Biochemist: Which surface of the fungal ubiquitin-like protein pmt3/smt3 does this antibody Fv cover? These are the starting sequences, numbered sequentially along each chain rather than by an antibody scheme.

Target: MNDERSNASEEREEKKPVSTEHVNLKDGNEVFFKIKRGTALKKLMETYCERQGKNMAAVRFLVDGERIQPTQSPEDLDMEDGDTIEVMM

Starting Fv: VH: EVQLVESGGGLVQPGGSLRLSCAASGYTFGDYSIHWVRQAPGKGLEWVGYNDLFYDVINYNEKFKGRFTISSDKSKNTAYLQMNSLRAEDTAVYYCSRFDPDFGFDYWGQGTLVTVSS VL: DIQMTQSPSSLSASVGDRVTITCRASQAIGIMLAWYQQKPGKAPKLLIYSASSLHTGVPSRFSGSGSGTDFTLTISSLQPEDFATYYCQESIRNEMTFGQGTKVEIK

Structure prediction before any mutation:
Amino acid sequence: MNDERSNASEEREEKKPVSTEHVNLKDGNEVFFKIKRGTALKKLMETYCERQGKNMAAVRFLVDGERIQPTQSPEDLDMEDGDTIEVMM
Amino acid sequence: EVQLVESGGGLVQPGGSLRLSCAASGYTFGDYSIHWVRQAPGKGLEWVGYNDLFYDVINYNEKFKGRFTISSDKSKNTAYLQMNSLRAEDTAVYYCSRFDPDFGFDYWGQGTLVTVSS
Amino acid sequence: DIQMTQSPSSLSASVGDRVTITCRASQAIGIMLAWYQQKPGKAPKLLIYSASSLHTGVPSRFSGSGSGTDFTLTISSLQPEDFATYYCQESIRNEMTFGQGTKVEIK
Repeated sequence: MNDERSNASEEREEKKPVSTEHVNLKDGNEVFFKIKRGTALKKLMETYCERQGKNMAAVRFLVDGERIQPTQSPEDLDMEDGDTIEVMM
Repeated sequence: EVQLVESGGGLVQPGGSLRLSCAASGYTFGDYSIHWVRQAPGKGLEWVGYNDLFYDVINYNEKFKGRFTISSDKSKNTAYLQMNSLRAEDTAVYYCSRFDPDFGFDYWGQGTLVTVSS
Repeated sequence: DIQMTQSPSSLSASVGDRVTITCRASQAIGIMLAWYQQKPGKAPKLLIYSASSLHTGVPSRFSGSGSGTDFTLTISSLQPEDFATYYCQESIRNEMTFGQGTKVEIK
């Protein structure tokens, strides 16, 4: 029997189905957002631009120096609670 | 060499429709936004809206929302401006331009003239 | 929405003159300001980006300055080919805005 697989499955089953993270968008100031780990970041980026009055066409969003694709989620980027998205203009 | 070429302008009656095209070449189309800017005869530049091809976002000048639709076809490196319910005041030269976050509107097409007249 | 107001709306000057055009934003825009030149029948051409940076191929007689709300385009020694309309433009807001333009005519 796969005892390791059984333990891993039980740990995964005991995890909450959705986890929520706080992410920081940094453009000289820090702005905090709450987002589910599995939610694509496009909407967060749009909301940031709307709230800050910024033109999305003039902005690049980066994690670890790489541009975030609109379909990527915090989970896809292996982000942890409190991680930072850099906003470049 | 970056190039933008507008086409599809012409004479149309009030209430009519017209679709403009902006064919892009010489750069990675999906990394930038394409903006539409118009200029009525003897007047200044007026921003119409954009399609950001990286984020797949479209935004409009509120003045045109509901009548104008911006779209693109990445397989053809082409942006589109669909204009409906045209009015005499929509008579203008329509430009497309690439917006670079580092440099602004660094490349422009030659413009295409739209004339709305009975 | 940000309103961009240029001053003057038009001016006449002689070849060799120093020309100054101002642009005022209704809200602070940092240095997110560009200047464009447009000659009759032609598309606009980028001159200055980020308020003061000269775009490639633009003659050094053109310069830009300012930040926040007040910006200036200067032509240090006006040439015959500088007869054109000049526009400022902000890129910080969702609805990008051009100034109304300044027409420079040669006396």

Structural biologist: It covers the target's loops, helix and strand from Gly53 to Gln69, plus helical Lys42, Met45 and Glu46 and the terminal Met89. I label antibody residues heavy or light; all others are the target's. Every structure here, and every gain, loss or tie, is computed rather than measured.

Biochemist: What do you anticipate from heavy F54W with light R93E?

Structural biologist: Essentially no change in predicted binding, so the starting design remains the incumbent. Heavy Trp54 lies against Arg67, Ile68 and Gln69, as phenylalanine does, and adds a hydrogen bond to the Ile68 backbone. Light Glu93 loses the arginine's bond to the Gly53 backbone. These effects may cancel, or both may be small.

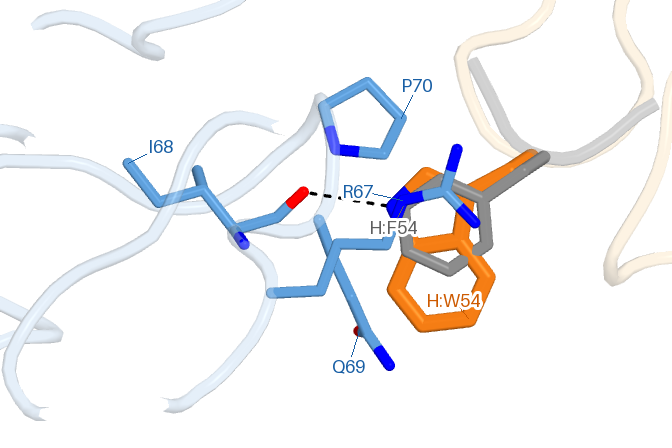
Heavy F54W, with the old side chain gray, the new one orange, and target Arg67, Ile68, Gln69 and Pro70 blue. Throughout, dashed lines are the polar contacts of just the one model drawn; the text counts only contacts that most of the models share.

Biochemist: Predict the consequence of light I92A with light N94S.

Structural biologist: Probably no change in engagement, and neither is kept. Light Ala92 gives up a backbone hydrogen bond with Asn55, while the backbone of light Ser94 bonds to Gly53 and Asn55, replacing marginal contacts. The loop seems to trade one attachment for another.

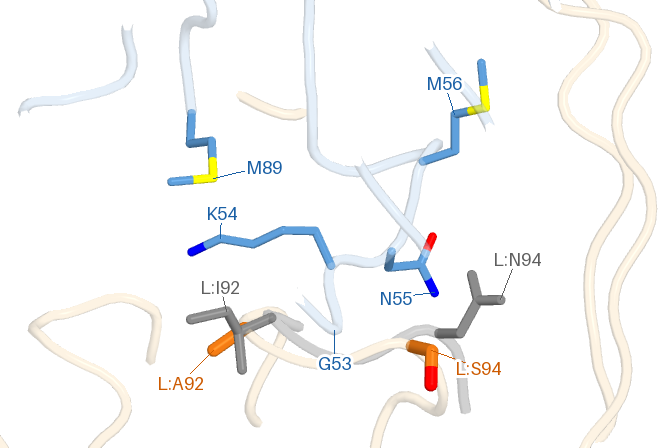
Light I92A and N94S beside target Gly53, Lys54, Asn55, Met56 and Met89.

Biochemist: Is heavy D31N with light I92K enhancing, neutral or detrimental?

Structural biologist: Enhancing, by prediction, and this variant becomes the incumbent. Heavy Asn31 forms a backbone hydrogen bond to Arg67, which the aspartate only grazes. Light Lys92 keeps the backbone bond with Asn55. The new bond may help, but neither substitution can take the credit alone.

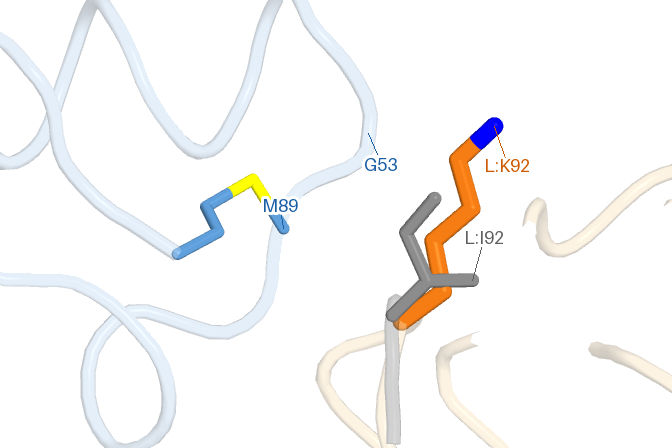
Light I92K beside target Gly53 and Met89.

Biochemist: In what direction, if any, does heavy Y55I move binding?

Structural biologist: Sharply downward in the prediction. Heavy Tyr55 nestles among Met45, Met56, Phe61 and Arg67, hydrogen bonding to Arg67 and the Phe61 backbone. With isoleucine, the Fv cannot be placed reliably. A shorter, branched side chain presumably cannot replace the ring and its hydroxyl.

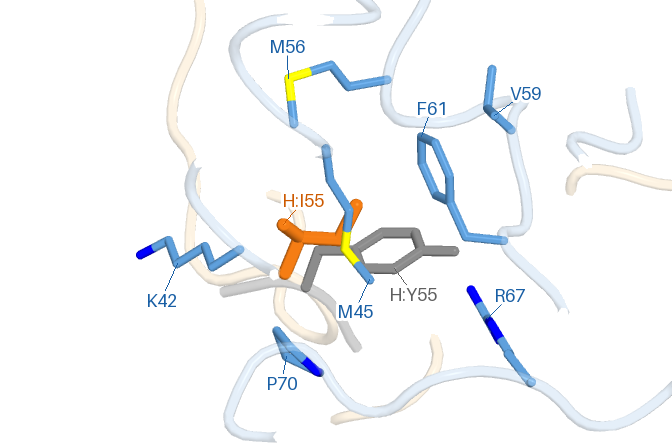
Heavy Y55I among target residues including Met45, Met56, Phe61 and Arg67.

Biochemist: What's the verdict on heavy Y50W?

Structural biologist: Unfavourable, with weaker predicted binding. Tryptophan still rests on Ala57 but loses the tyrosine's hydrogen bond to Asn55. Nearby, heavy Tyr55 loses its Phe61 bond and Arg67 packing. The larger ring may disturb its neighbours more than new contacts elsewhere, with Pro70 and Asn55, can repay.

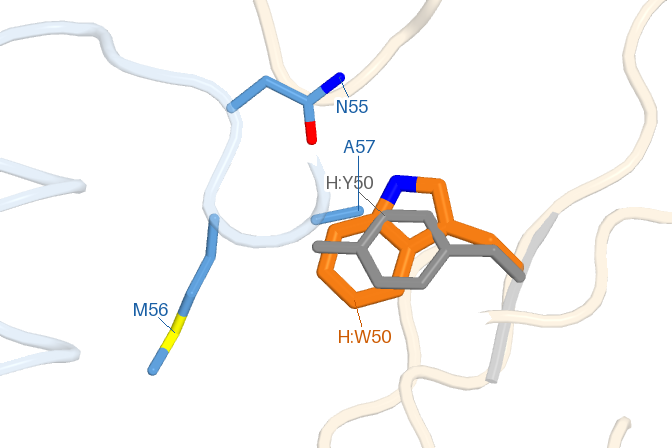
Heavy Y50W beside target Asn55, Met56 and Ala57.

Biochemist: Does heavy P101W reduce the hold on the target?

Structural biologist: Yes, the modelled hold is greatly reduced. Heavy Pro101 fits against Ala58 and Arg60, next to the salt bridge from heavy Asp102 to Arg60. The variant yields no trustworthy arrangement. Tryptophan may be too bulky, or the loop may need proline's rigidity.

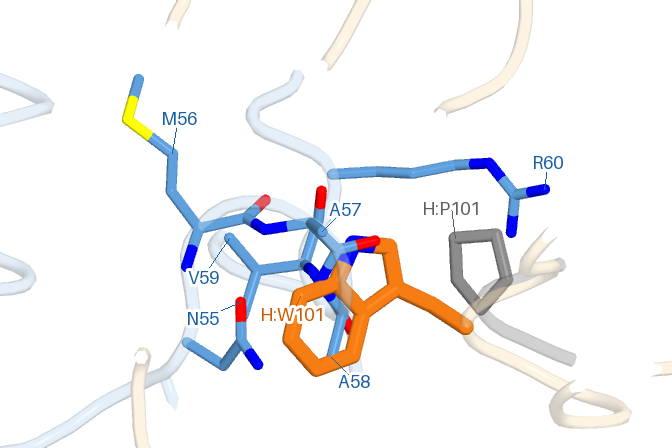
Heavy P101W laid onto the earlier design's pose, beside target Asn55 through Arg60.

Biochemist: What do you anticipate from light M96L?

Structural biologist: A decline in predicted binding. Both side chains only brush Asn55, so direct contacts explain little. Light Arg93 loses its backbone bond to Asn55 while heavy Phe54 gains contact with Pro70, which may mean the branched leucine shifts the loops.

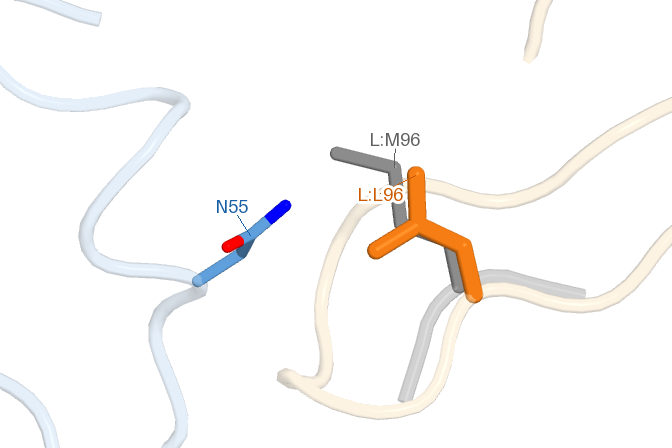
Light M96L beside target Asn55.

Biochemist: Predict the consequence of heavy F105L.

Structural biologist: Stronger engagement is expected, and the substitution joins the incumbent. Neither residue touches the target steadily. Elsewhere, heavy Phe54 and heavy Tyr55 gain packing against Pro70, and the light Ser91 backbone bonds to Asn55. Lost are heavy Asn31's bond to Arg67, heavy Phe54's contact with Ile68 and heavy Tyr55's bond to Phe61. I infer an indirect effect on how the loops sit.

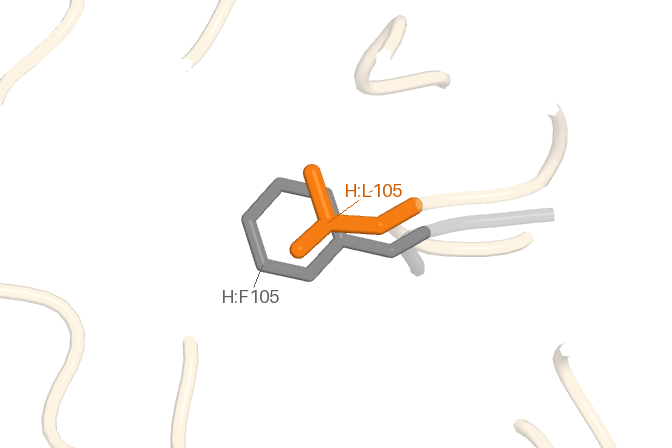
Heavy F105L, with no target residue close enough to be drawn.

Biochemist: How do you classify heavy F54D?

Structural biologist: Severely detrimental to predicted affinity. The phenyl ring lies across Arg67, Gln69 and Pro70, and with aspartate no dependable complex emerges. A negative charge near arginine sounds attractive, but this patch apparently needs a broad face to pack against.

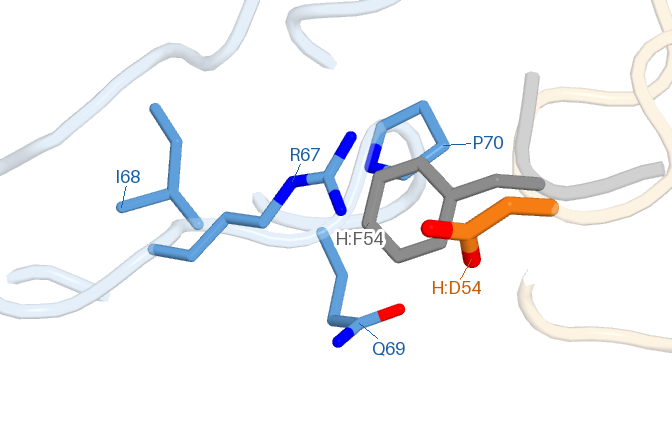
Heavy F54D laid onto the earlier design's pose, beside target Arg67 through Pro70.

Biochemist: Which way, if at all, does light M32Q move binding?

Structural biologist: Downward, as computed. Light Met32 packs against Met89, whereas glutamine only skims it and Ala58. Although heavy Phe54 regains Ile68, the polar amide seems a poor replacement for a hydrophobic contact between methionines.

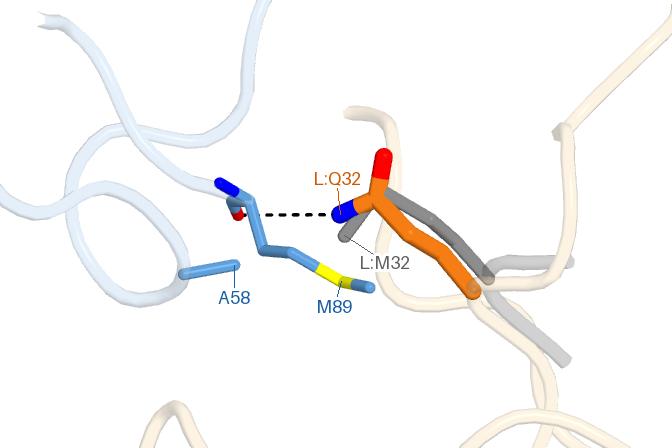
Light M32Q beside target Ala58 and Met89.

Biochemist: What's the verdict on heavy D52S?

Structural biologist: Favourable: predicted binding improves, making this the incumbent. Heavy Asp52 scarcely reaches Ala57, and serine makes no steady contact, so the contacts don't explain the gain. Removing a charge near the interface might lower the cost of shedding water.

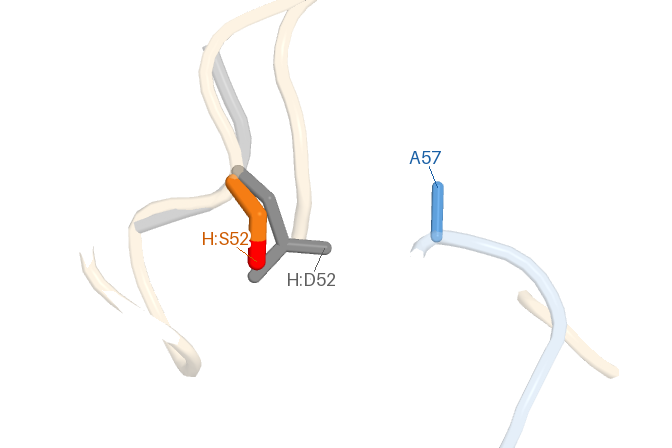
Heavy D52S beside target Ala57.

Biochemist: Does light R93G reduce the hold?

Structural biologist: Yes, the predicted hold falls greatly. Arginine packs against Gly53 and bonds to its backbone; glycine offers only a backbone bond to Asn55. Despite some new packing, the heavy chain also loses hydrogen bonds to Ala57 and Arg67 and contact with Glu46. Glycine's flexibility may compound the loss of the side chain.

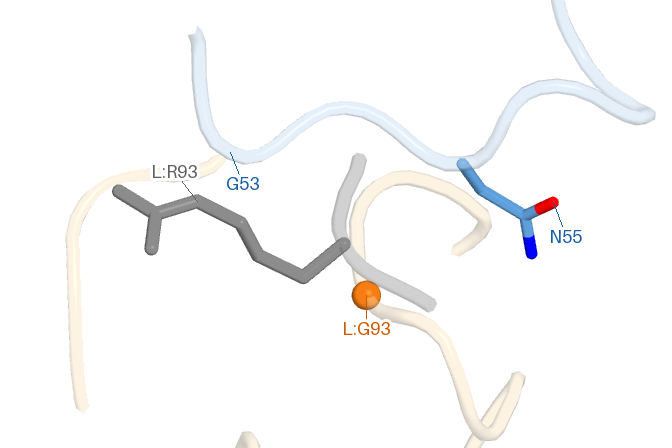
Light R93G beside target Gly53 and Asn55.

Biochemist: What outcome do you anticipate for heavy F54H?

Structural biologist: A large decline in computed binding. Histidine keeps Arg67 and bonds to the Ile68 backbone, but loses packing against Gln69 and Pro70, and heavy Tyr55 also leaves Pro70. Further hydrogen bonds elsewhere don't rescue it. Since tryptophan is tolerated in its paired variant, a large hydrophobic ring seems to matter more than added bonds.

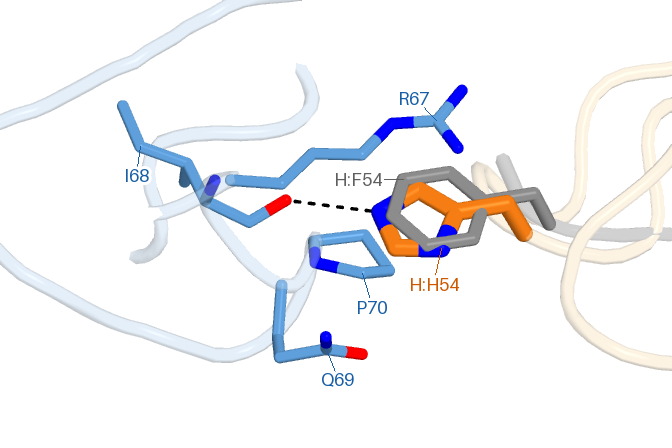
Heavy F54H beside target Arg67, Ile68, Gln69 and Pro70.

Biochemist: Predict the consequence of light R93A.

Structural biologist: Weaker engagement is expected. Alanine loses the Gly53 contacts and the same heavy-chain contacts as glycine, while its backbone bonds to Asn55. The smaller penalty may reflect a less flexible backbone. Glutamate's tie, alongside heavy F54W, hints that length could matter more than positive charge.

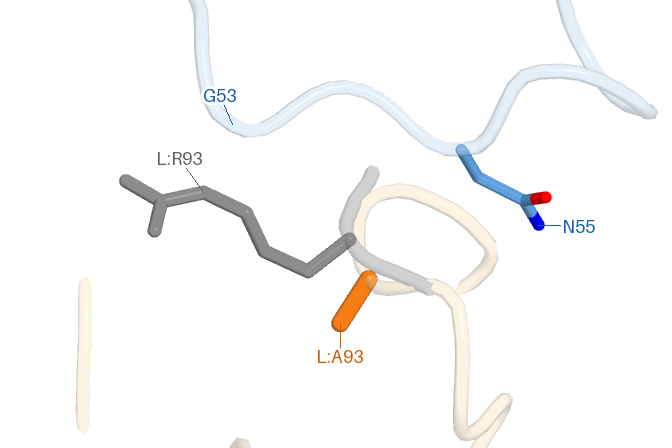
Light R93A beside target Gly53 and Asn55.

Biochemist: Is light M32L with light N94S enhancing, neutral or detrimental?

Structural biologist: Strongly detrimental in the prediction. Light Leu32 still meets Met89, but light Ser94 loses the hydrogen bond that asparagine now makes to the Met56 backbone and hardly reaches Lys54 or Asn55. That is a plausible cause, yet light N94S also appears in an earlier neutral pair, and leucine's share remains unknown.

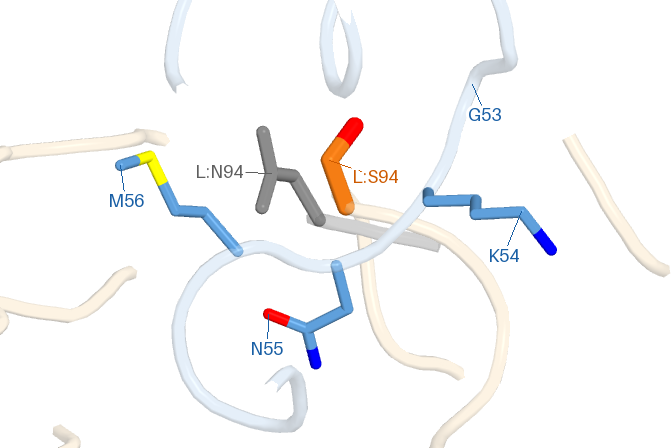
Light N94S beside target Gly53, Lys54, Asn55 and Met56.

Biochemist: In what direction, if any, does light K92Q move binding?

Structural biologist: Predicted binding stays about level, and the incumbent stands. Glutamine keeps the backbone bond with Asn55 and adds contact with Met89, perhaps offsetting the lost bonds from heavy Tyr55 to Arg67 and light Arg93 to Gly53.

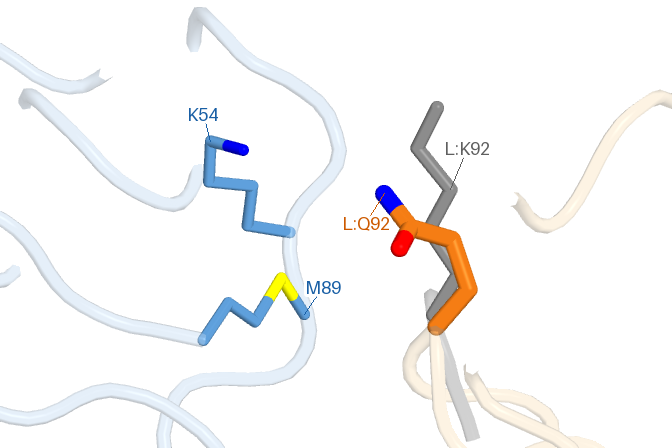
Light K92Q beside target Lys54 and Met89.

Biochemist: Which design comes out best overall?

Structural biologist: The one carrying heavy D31N, D52S and F105L with light I92K. It is predicted to bind far better than the start, with a confidently modelled interface.

Final Fv: VH: EVQLVESGGGLVQPGGSLRLSCAASGYTFGNYSIHWVRQAPGKGLEWVGYNSLFYDVINYNEKFKGRFTISSDKSKNTAYLQMNSLRAEDTAVYYCSRFDPDFGLDYWGQGTLVTVSS VL: DIQMTQSPSSLSASVGDRVTITCRASQAIGIMLAWYQQKPGKAPKLLIYSASSLHTGVPSRFSGSGSGTDFTLTISSLQPEDFATYYCQESKRNEMTFGQGTKVEIK

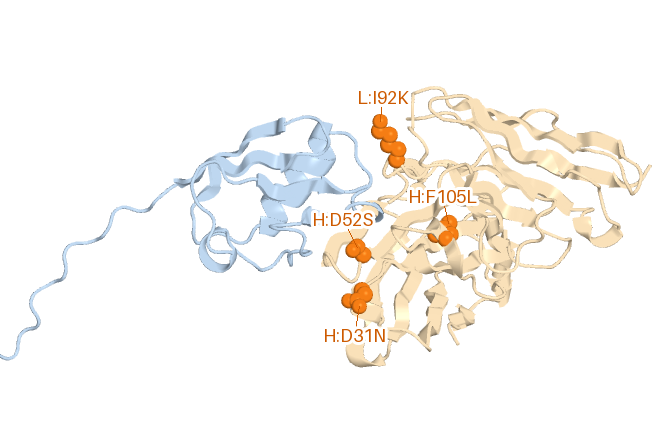
The final complex, with the target pale blue, the Fv pale orange and side chains that differ from the start as orange spheres.

Biochemist: So what does this target want from a binder?

Structural biologist: The predictions favour an aromatic core: heavy Tyr55 against Met45, Met56 and Phe61, a large hydrophobic ring like heavy Phe54 over Arg67 to Pro70, and heavy Tyr50 at Ala57. Compact heavy Pro101 suits Ala58 and Arg60. Heavy Asp56, Val57, Phe99 and Asp102 also make contacts, though no variant tests them.

On the light chain, they favour backbone bonds to Asn55, a long side chain like light Arg93 at Gly53, methionine at light positions 32 and 96, and probably light Asn94. Light position 92 is permissive.

The gains traceable to single substitutions come from smaller residues with no steady target contact, heavy Ser52 and heavy Leu105. The predictions thus favour tuning around the core while avoiding small or polar replacements for heavy Phe54, isoleucine for heavy Tyr55, tryptophan at heavy positions 50 and 101, and truncation of light Arg93.